The target was a DUF2867 domain-containing protein from Actinomycetes.

Target sequence: MTTVWVRRVEAPQVVPGGEDLTDSDYVSAFELTAPRARARTPEEWARATFEGAPAPVRWLLVGGWTLVLGLRLGPRTSPAHVLGWPVPDSGPDSITLAAASRLVAARNVVVVDGARVVWVTSVRFHGRVGRAVWAVAAPVHHLAVPFLLGRAGRRG

Starting binder sequence: DDDDDDDDAFDRFFKFSVEEVAQMSAEEFLIALLQQFRDMFGNRKFLEFFFDALFDDDDRRRRRRR

This is the structural model for those sequences.
Amino acid sequence: MTTVWVRRVEAPQVVPGGEDLTDSDYVSAFELTAPRARARTPEEWARATFEGAPAPVRWLLVGGWTLVLGLRLGPRTSPAHVLGWPVPDSGPDSITLAAASRLVAARNVVVVDGARVVWVTSVRFHGRVGRAVWAVAAPVHHLAVPFLLGRAGRRG
Amino acid sequence: DDDDDDDDAFDRFFKFSVEEVAQMSAEEFLIALLQQFRDMFGNRKFLEFFFDALFDDDDRRRRRRR
């Protein structure tokens, strides 16, 4: 089974864990449709997407997160983290990755529902520098999530 | 149209479809990323948006809170 689709969808107003996304400065959602979406937990999907990325892409992501956005990440190979992202919430239907800096606060929520995996990203800007830095980071985000999510779907 | 300006600005400068990106190889992705940044920084409207965001007093945030 190698037929998977990724598309941009409207982000929900509320994600699992009760977070209200209407207070975010940026929100996006990408949906993967895969027949075996439920063969992985949300944590396994998050790891397949970020930690399963090709090495140059992983370096690019970690470099961008830490050097451009300034995000405070933890160890890249920790059970408490996904490629350095702290995991404040994890369950059978979703996982939340959250990190912050002086420039932005960012969250990635991965929701698995039936044959769908939805990757929701929200960012709050801290001042005008945070907004400007995110303007540079956003194209990386818009390319990386569909690329990595699609790749993860084809490999699972 | 007001809140969509921020999303439109990011989307306006994005030159690839989501479906296209999702099917790329790693090499194609890295090349696409370089092309995206080249085109974005060569675009005067993006540079104006970027510097306006850097020096503005956050009018977009006020509109989002209405």
């Amino acid at each position: 089974m190698t037929t998977v689709w990724v598309r941009r969808v409207e982000a929900p107003q509320v994600v699992p864990g009760g977070e209200d996304l209407t207070d975010s400065d940026y929100v996006s959602a990408f949906e993967l449709t895969a027949p075996r979406a439920r063969a992985r937990t949300p944590e396994e999907w998050a790891r397949a997407t970020f930690e399963g990325a090709p090495a140059p892409v992983r370096w690019l992501l970690v470099g961008g997160w830490t050097l451009v956005l300034g995000l405070r990440l933890g160890p890249r190979t920790s059970p408490a983290h996904v490629l350095g992202w702290p995991v404040p919430d994890s369950g059978p239907d979703s996982i939340t990755l959250a990190a912050a800096s002086r420039l932005v606060a960012a969250r990635n929520v991965v929701v698995v529902d039936g044959a769908r995996v939805v990757w929701v990203t929200s960012v709050r800007f801290h001042g005008r520098v945070g907004r400007a830095v995110w303007a540079v980071a956003a194209p990386v985000h818009h390319l990386a999530v569909p690329f990595l999510l699609g790749r993860a779907g084809r490999r699972g | 149209d007001d809140d969509d300006d921020d999303d439109d600005a990011f989307d306006r400068f994005f030159k690839f479809s989501v479906e296209e990106v999702a099917q790329m190889s790693a090499e194609e992705f890295l090349i696409a990323l370089l092309q995206q940044f080249r085109d974005m920084f060569g675009n005067r409207k993006f540079l104006e948006f970027f510097f306006d965001a850097l020096f503005d007093d956050d009018d977009r945030r006020r509109r989002r809170r209405r």

All structures and binding effects described here were computed, and none was measured.

Computationally, the binder carrying A22G bound comparably to the starting design, which remained the reference. A22, in the binder's second helix, had rested against target V6 and formed a backbone hydrogen bond with target R154. Glycine gave up the first contact but kept the second, which needs no side chain. The methyl group therefore seemed dispensable.

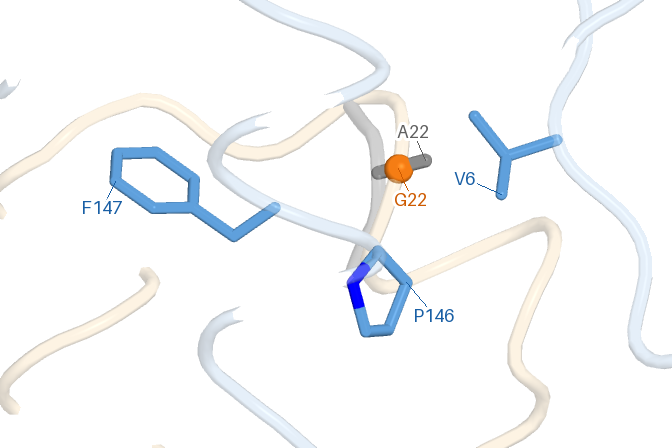
A22G near target V6, P146 and F147, with the old side chain in gray, the new one in orange and target residues in blue. Only one of the repeated predictions is pictured each time, with dashes for its possible hydrogen bonds; some don't hold up in repeat predictions, and the text doesn't count them.

The predicted outcome of A32P + L33A was a large loss of binding, and no reliable pose emerged. In the binder's third helix, A32 had only grazed target L143, whereas L33 had lain against target L60, V140 and L143. Proline tends to disrupt a helix, and alanine cannot fill the space of leucine, so either substitution could have been responsible.

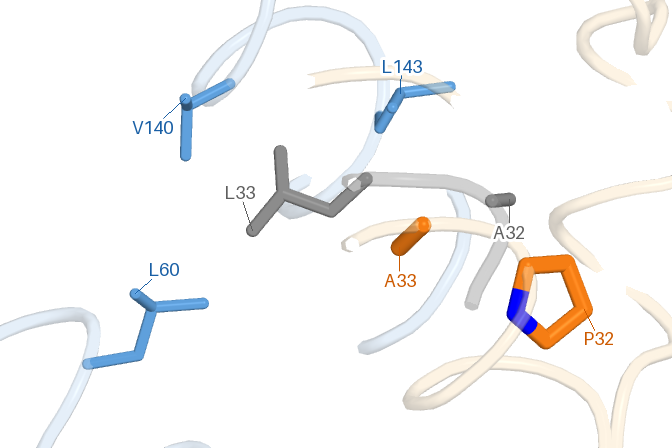
A32P + L33A beside target L60, V140 and L143.

With A26L + R60H, predicted binding was essentially unaffected, and neither substitution was kept. Leucine in the third helix touched target P54 just as alanine had, so its extra bulk found no new partner. Position 60, in the binder's last helix, made no lasting target contact with either side chain.

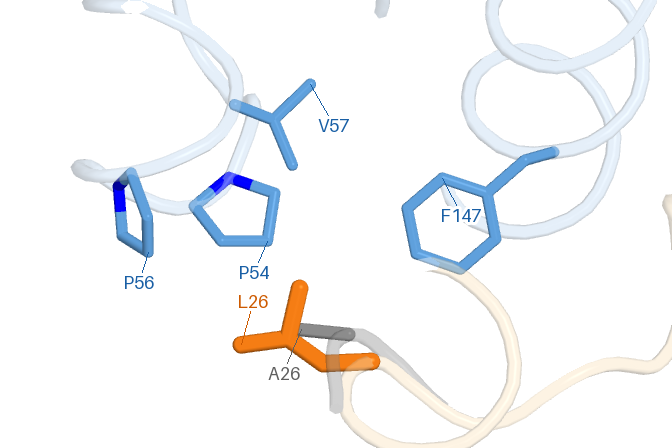
A26L near target P54, P56, V57 and F147.

The variant carrying S25R + M40I was computed to bind less well than the reference and was discarded. Binder loop position 25 merely brushed target F147 as serine or arginine, and position 40, in the third helix, met target P139 as methionine or isoleucine. The contacts thus left the loss unexplained, although β-branched isoleucine is generally less suited to a helix than methionine.

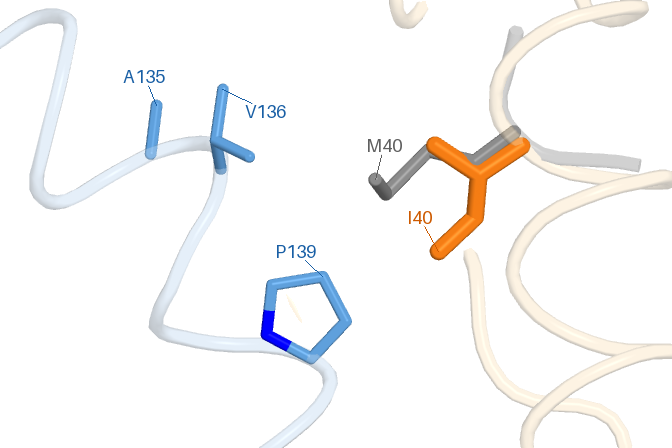
M40I near target A135, V136 and P139.

The modelled result of F10Y + F46W was a gain in binding, and this variant became the reference. In the binder's first helix, tyrosine kept phenylalanine's contacts with target Y26, W134 and A138, though not that with A135. In the fourth helix, F46 had scarcely reached target A135, while the larger tryptophan settled against target V136. Binder F14 also shifted from target L143 to P139, and binder A53 gained a backbone hydrogen bond with target R131. Fuller coverage of nonpolar surface may have helped, but the two substitutions were not tested separately.

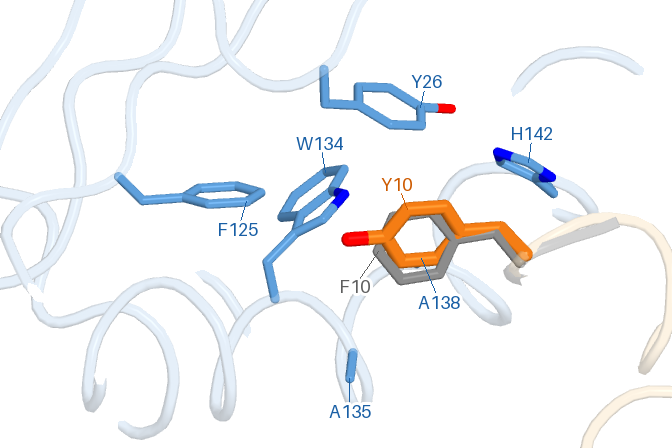
F10Y among target Y26, F125, W134, A135, A138 and H142.

On introducing D11A, predicted binding improved, and the substitution was carried forward. D11, in the first helix, had formed a salt bridge with target R8, which alanine touched only lightly. A salt bridge does not always repay the cost of stripping water from its charges, and alanine also favors a helix more than aspartate does. Either effect might account for the gain.

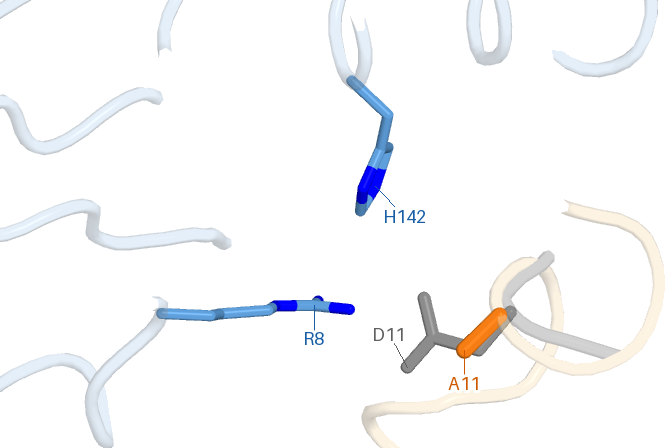
D11A beside target R8 and H142.

In the calculations, the F37Y variant bound about as well as the reference, which stayed in place. F37, in the third helix, had covered target V136, P139 and V140. Tyrosine preserved these contacts and added a hydrogen bond to the backbone of V136. That bond perhaps only compensated for those the hydroxyl would otherwise make with water.

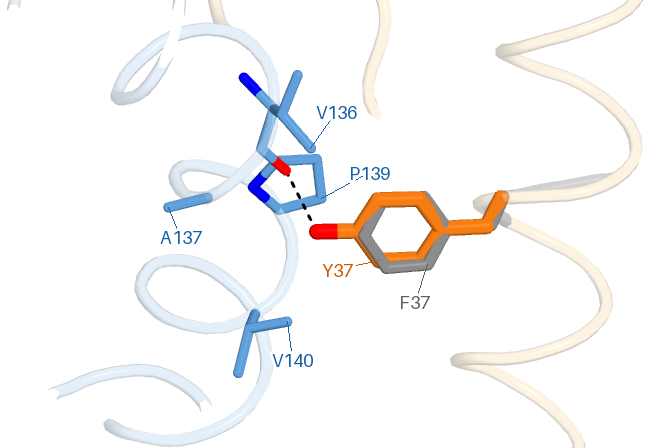
F37Y against target V136, A137, P139 and V140.

The expected effect of F14P + R65F was a loss of binding, so the pair was dropped. F14, in a binder loop, had spread across target A138, P139 and H142, whereas proline made only glancing contact with target H142 and L143. Binder F37 also lost target V136 and P139. Since position 65, near the C-terminus, had no stable target contact before or after, the small, rigid proline was the likelier cause.

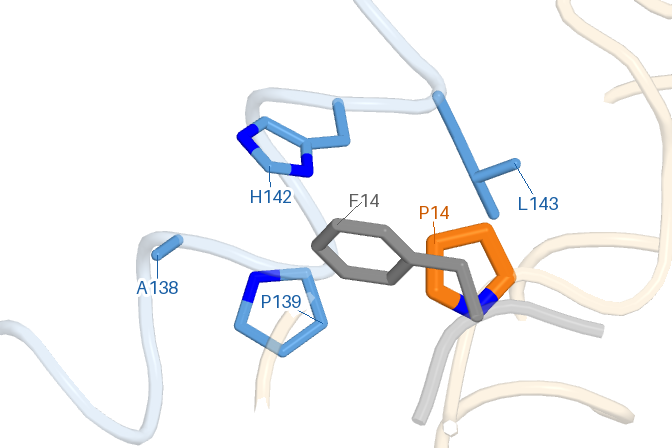
F14P near target A138, P139, H142 and L143.

With L54D + F55E + D57S + D58N, modelled binding suffered severely, and the set was rejected. L54, in the fourth helix, had lain against target V129 and A132, while aspartate instead formed a salt bridge with target R131. Farther along the binder, N58 lacked the salt bridge to R131 and the contact with target G127 that D58 had made. Positions 55 and 57 lost light contacts with target R128 and R131, respectively. The pose shifted, and binder Y10 left target W134, A135 and A138. The new ion pair apparently could not offset these combined losses.

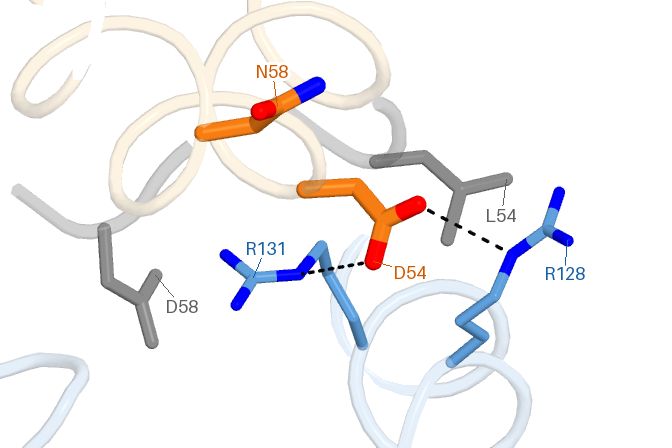
L54D and D58N near target R128 and R131, with the old binder laid onto the new pose.

Computationally, the binder carrying A22F + S25A + L33S + D58R bound far less well than the reference and was set aside. F22 added target W5 and P146 to alanine's contacts, and position 25 still only skimmed target F147. However, the small, polar S33 gave up leucine's close fit against target V140 and L143. Binder R58 lost the salt bridge with target R131 and now shared its charge. Both changes plausibly outweighed anything the added ring offered.

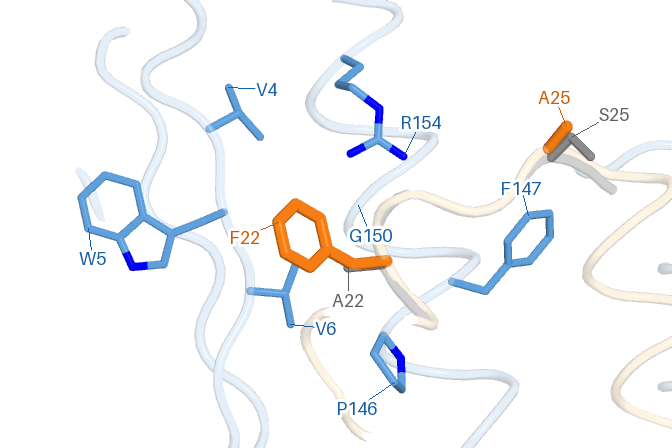
A22F and S25A near target V4, W5, V6, P146, F147, G150 and R154.

The predicted outcome of A11D + D56G was weaker binding, and the reference was retained. Aspartate at binder position 11 restored the salt bridge with target R8, while binder D8 lost its own to that arginine. In the loop after the fourth helix, G56 no longer made the backbone hydrogen bond that D56 had formed with target R131. The loss agreed with the earlier benefit of D11A, although a more flexible loop may have contributed.

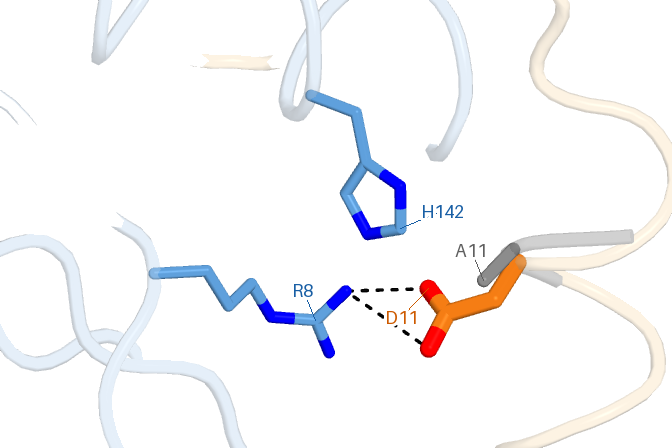
A11D beside target R8 and H142.

For E19R + L33Y, computed binding declined, and neither substitution was adopted. Position 19, in the second helix, stayed peripheral, brushing target V6 and R7 as glutamate and target W5 and V6 as arginine. Y33 kept target V140 but exchanged L143 for L60, and binder F14 and F37 both lost target P139. The bulkier ring may have displaced its neighbors, though the charge reversal could also have mattered.

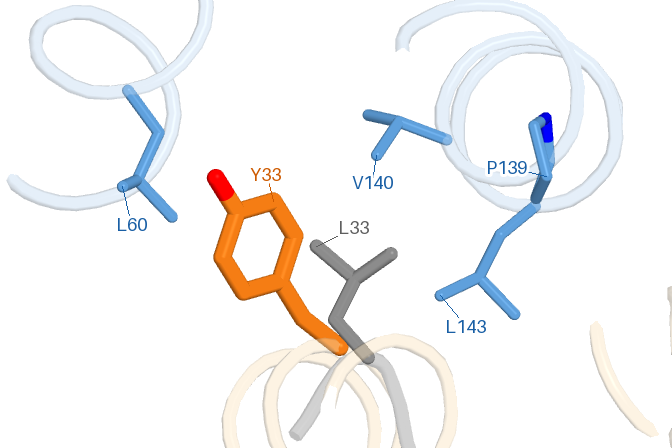
L33Y among target L60, P139, V140 and L143.

The L33M + W46Y variant was predicted to compare unfavorably with the reference and was not kept. M33 retained leucine's contacts and reached target P139 as well. Y46 traded tryptophan's contact with target V136 for a hydrogen bond to the backbone of target A135, and binder F49 lost touch with A135. Reduced nonpolar coverage there, or the cost of ordering a flexible methionine, might explain the decline.

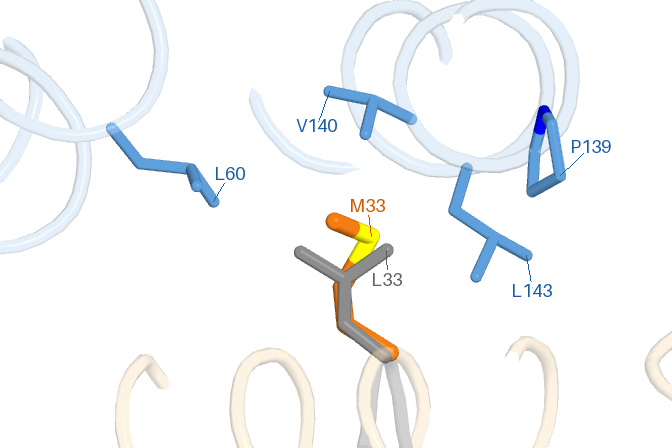
L33M among target L60, P139, V140 and L143.

The computed result of F14I + A22G + L30F + F37Y was a gain in binding, making this variant the new reference. I14 held target P139 and H142 but released A138, and binder F30, in the third helix, met target P56 and V57 as leucine had. G22 again kept its backbone bond to target R154, and Y37 again bonded to the backbone of target V136. Nearby, binder Q23 gained a hydrogen bond to the backbone of target V4, and the backbone of binder M24 gained one to R154. A22G and F37Y had each been neutral alone, so the benefit may have come from the other two substitutions or from the combination.

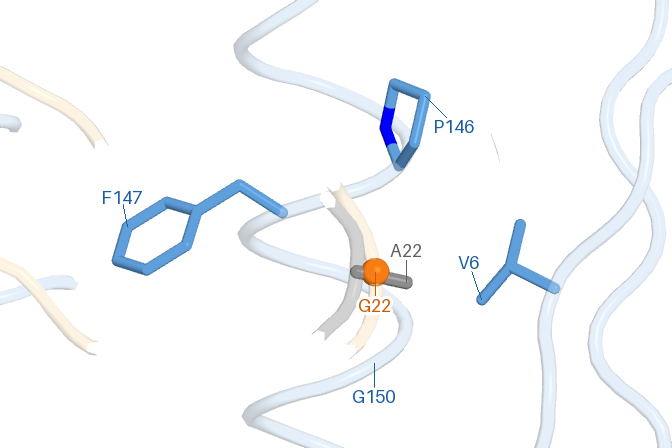
A22G near target V6, P146, F147 and G150.

With V21F, predicted binding fell sharply, and valine was retained. V21, in the second helix, had nestled against target L143, P146 and F147, but phenylalanine reached only L143. Binder F16 also lost L143, and binder M24 lost its bond to target R154. The ring was probably too large for this site and pushed the surrounding segment away.

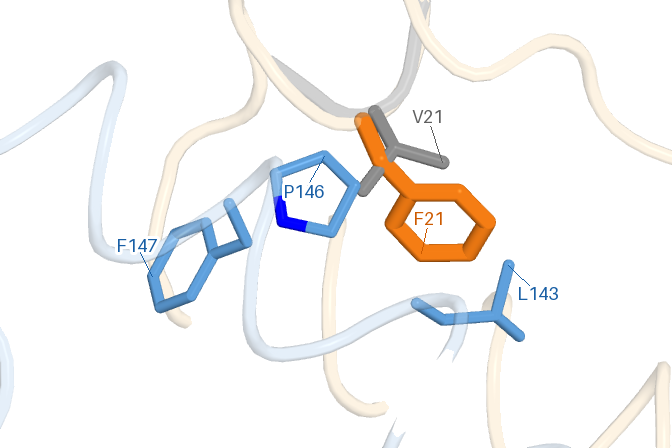
V21F beside target L143, P146 and F147.

Computationally, the binder carrying A11E + F50L bound less well than the reference and was rejected. Where A11 had lightly touched target R8 and H142, glutamate lay against R8 and formed a salt bridge. L50, in the fourth helix, kept phenylalanine's contacts with target A132 and V136, though with less surface to offer. Either could have been at fault, but an acid at position 11 had again accompanied weaker predicted binding.

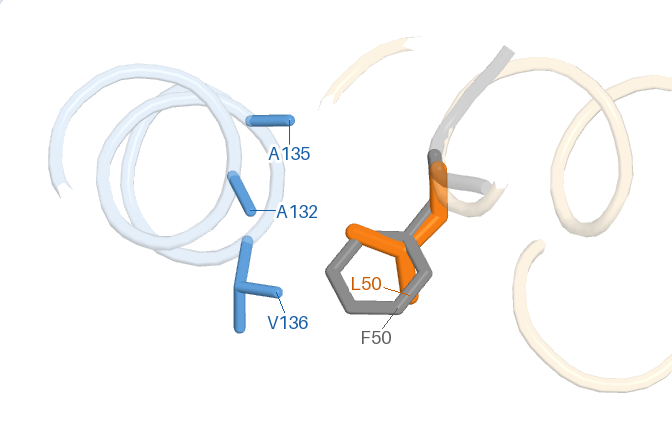
F50L against target A132, A135 and V136.

The best design overall carried F10Y + D11A + F14I + A22G + L30F + F37Y + F46W. It had a confidently modelled interface and was predicted to bind far better than the starting design.

Final binder sequence: DDDDDDDDAYARFIKFSVEEVGQMSAEEFFIALLQQYRDMFGNRKWLEFFFDALFDDDDRRRRRRR

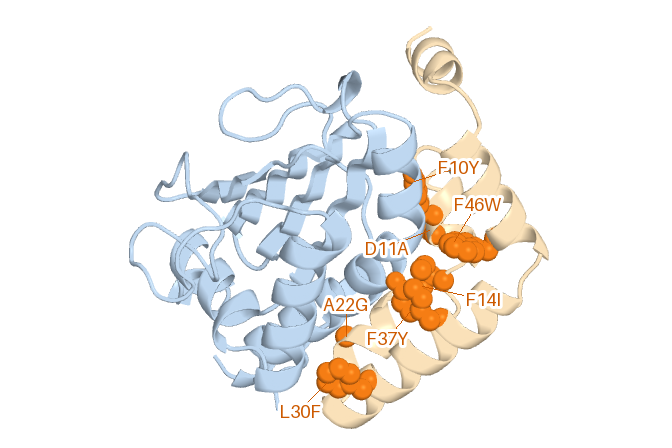
The whole final complex, with the target in pale blue, the binder in pale orange and side chains that differ from the start as orange spheres.

Taken together, the predictions favored well-fitted nonpolar side chains along the target's helical surface from A132 to F147. Binder Y10, W46, F49, F50 and Y37 supplied aromatic rings there, and I14 covered target P139 and H142. Around target L143, they favored a compact valine at binder position 21 and leucine at 33, beside F29, although L33 was never replaced alone. At the edges, glycine sufficed at binder position 22 for a backbone bond to target R154, alanine was preferred at 11, and the better designs kept L54, D56 and D58 near target R131.

The predictions argued against a bulky ring at binder position 21, an acid at 11 and, less certainly, proline at 14 or 32. They also disfavored trading nonpolar contact for a polar bond, since an added salt bridge or hydrogen bond was no assurance of better computed binding.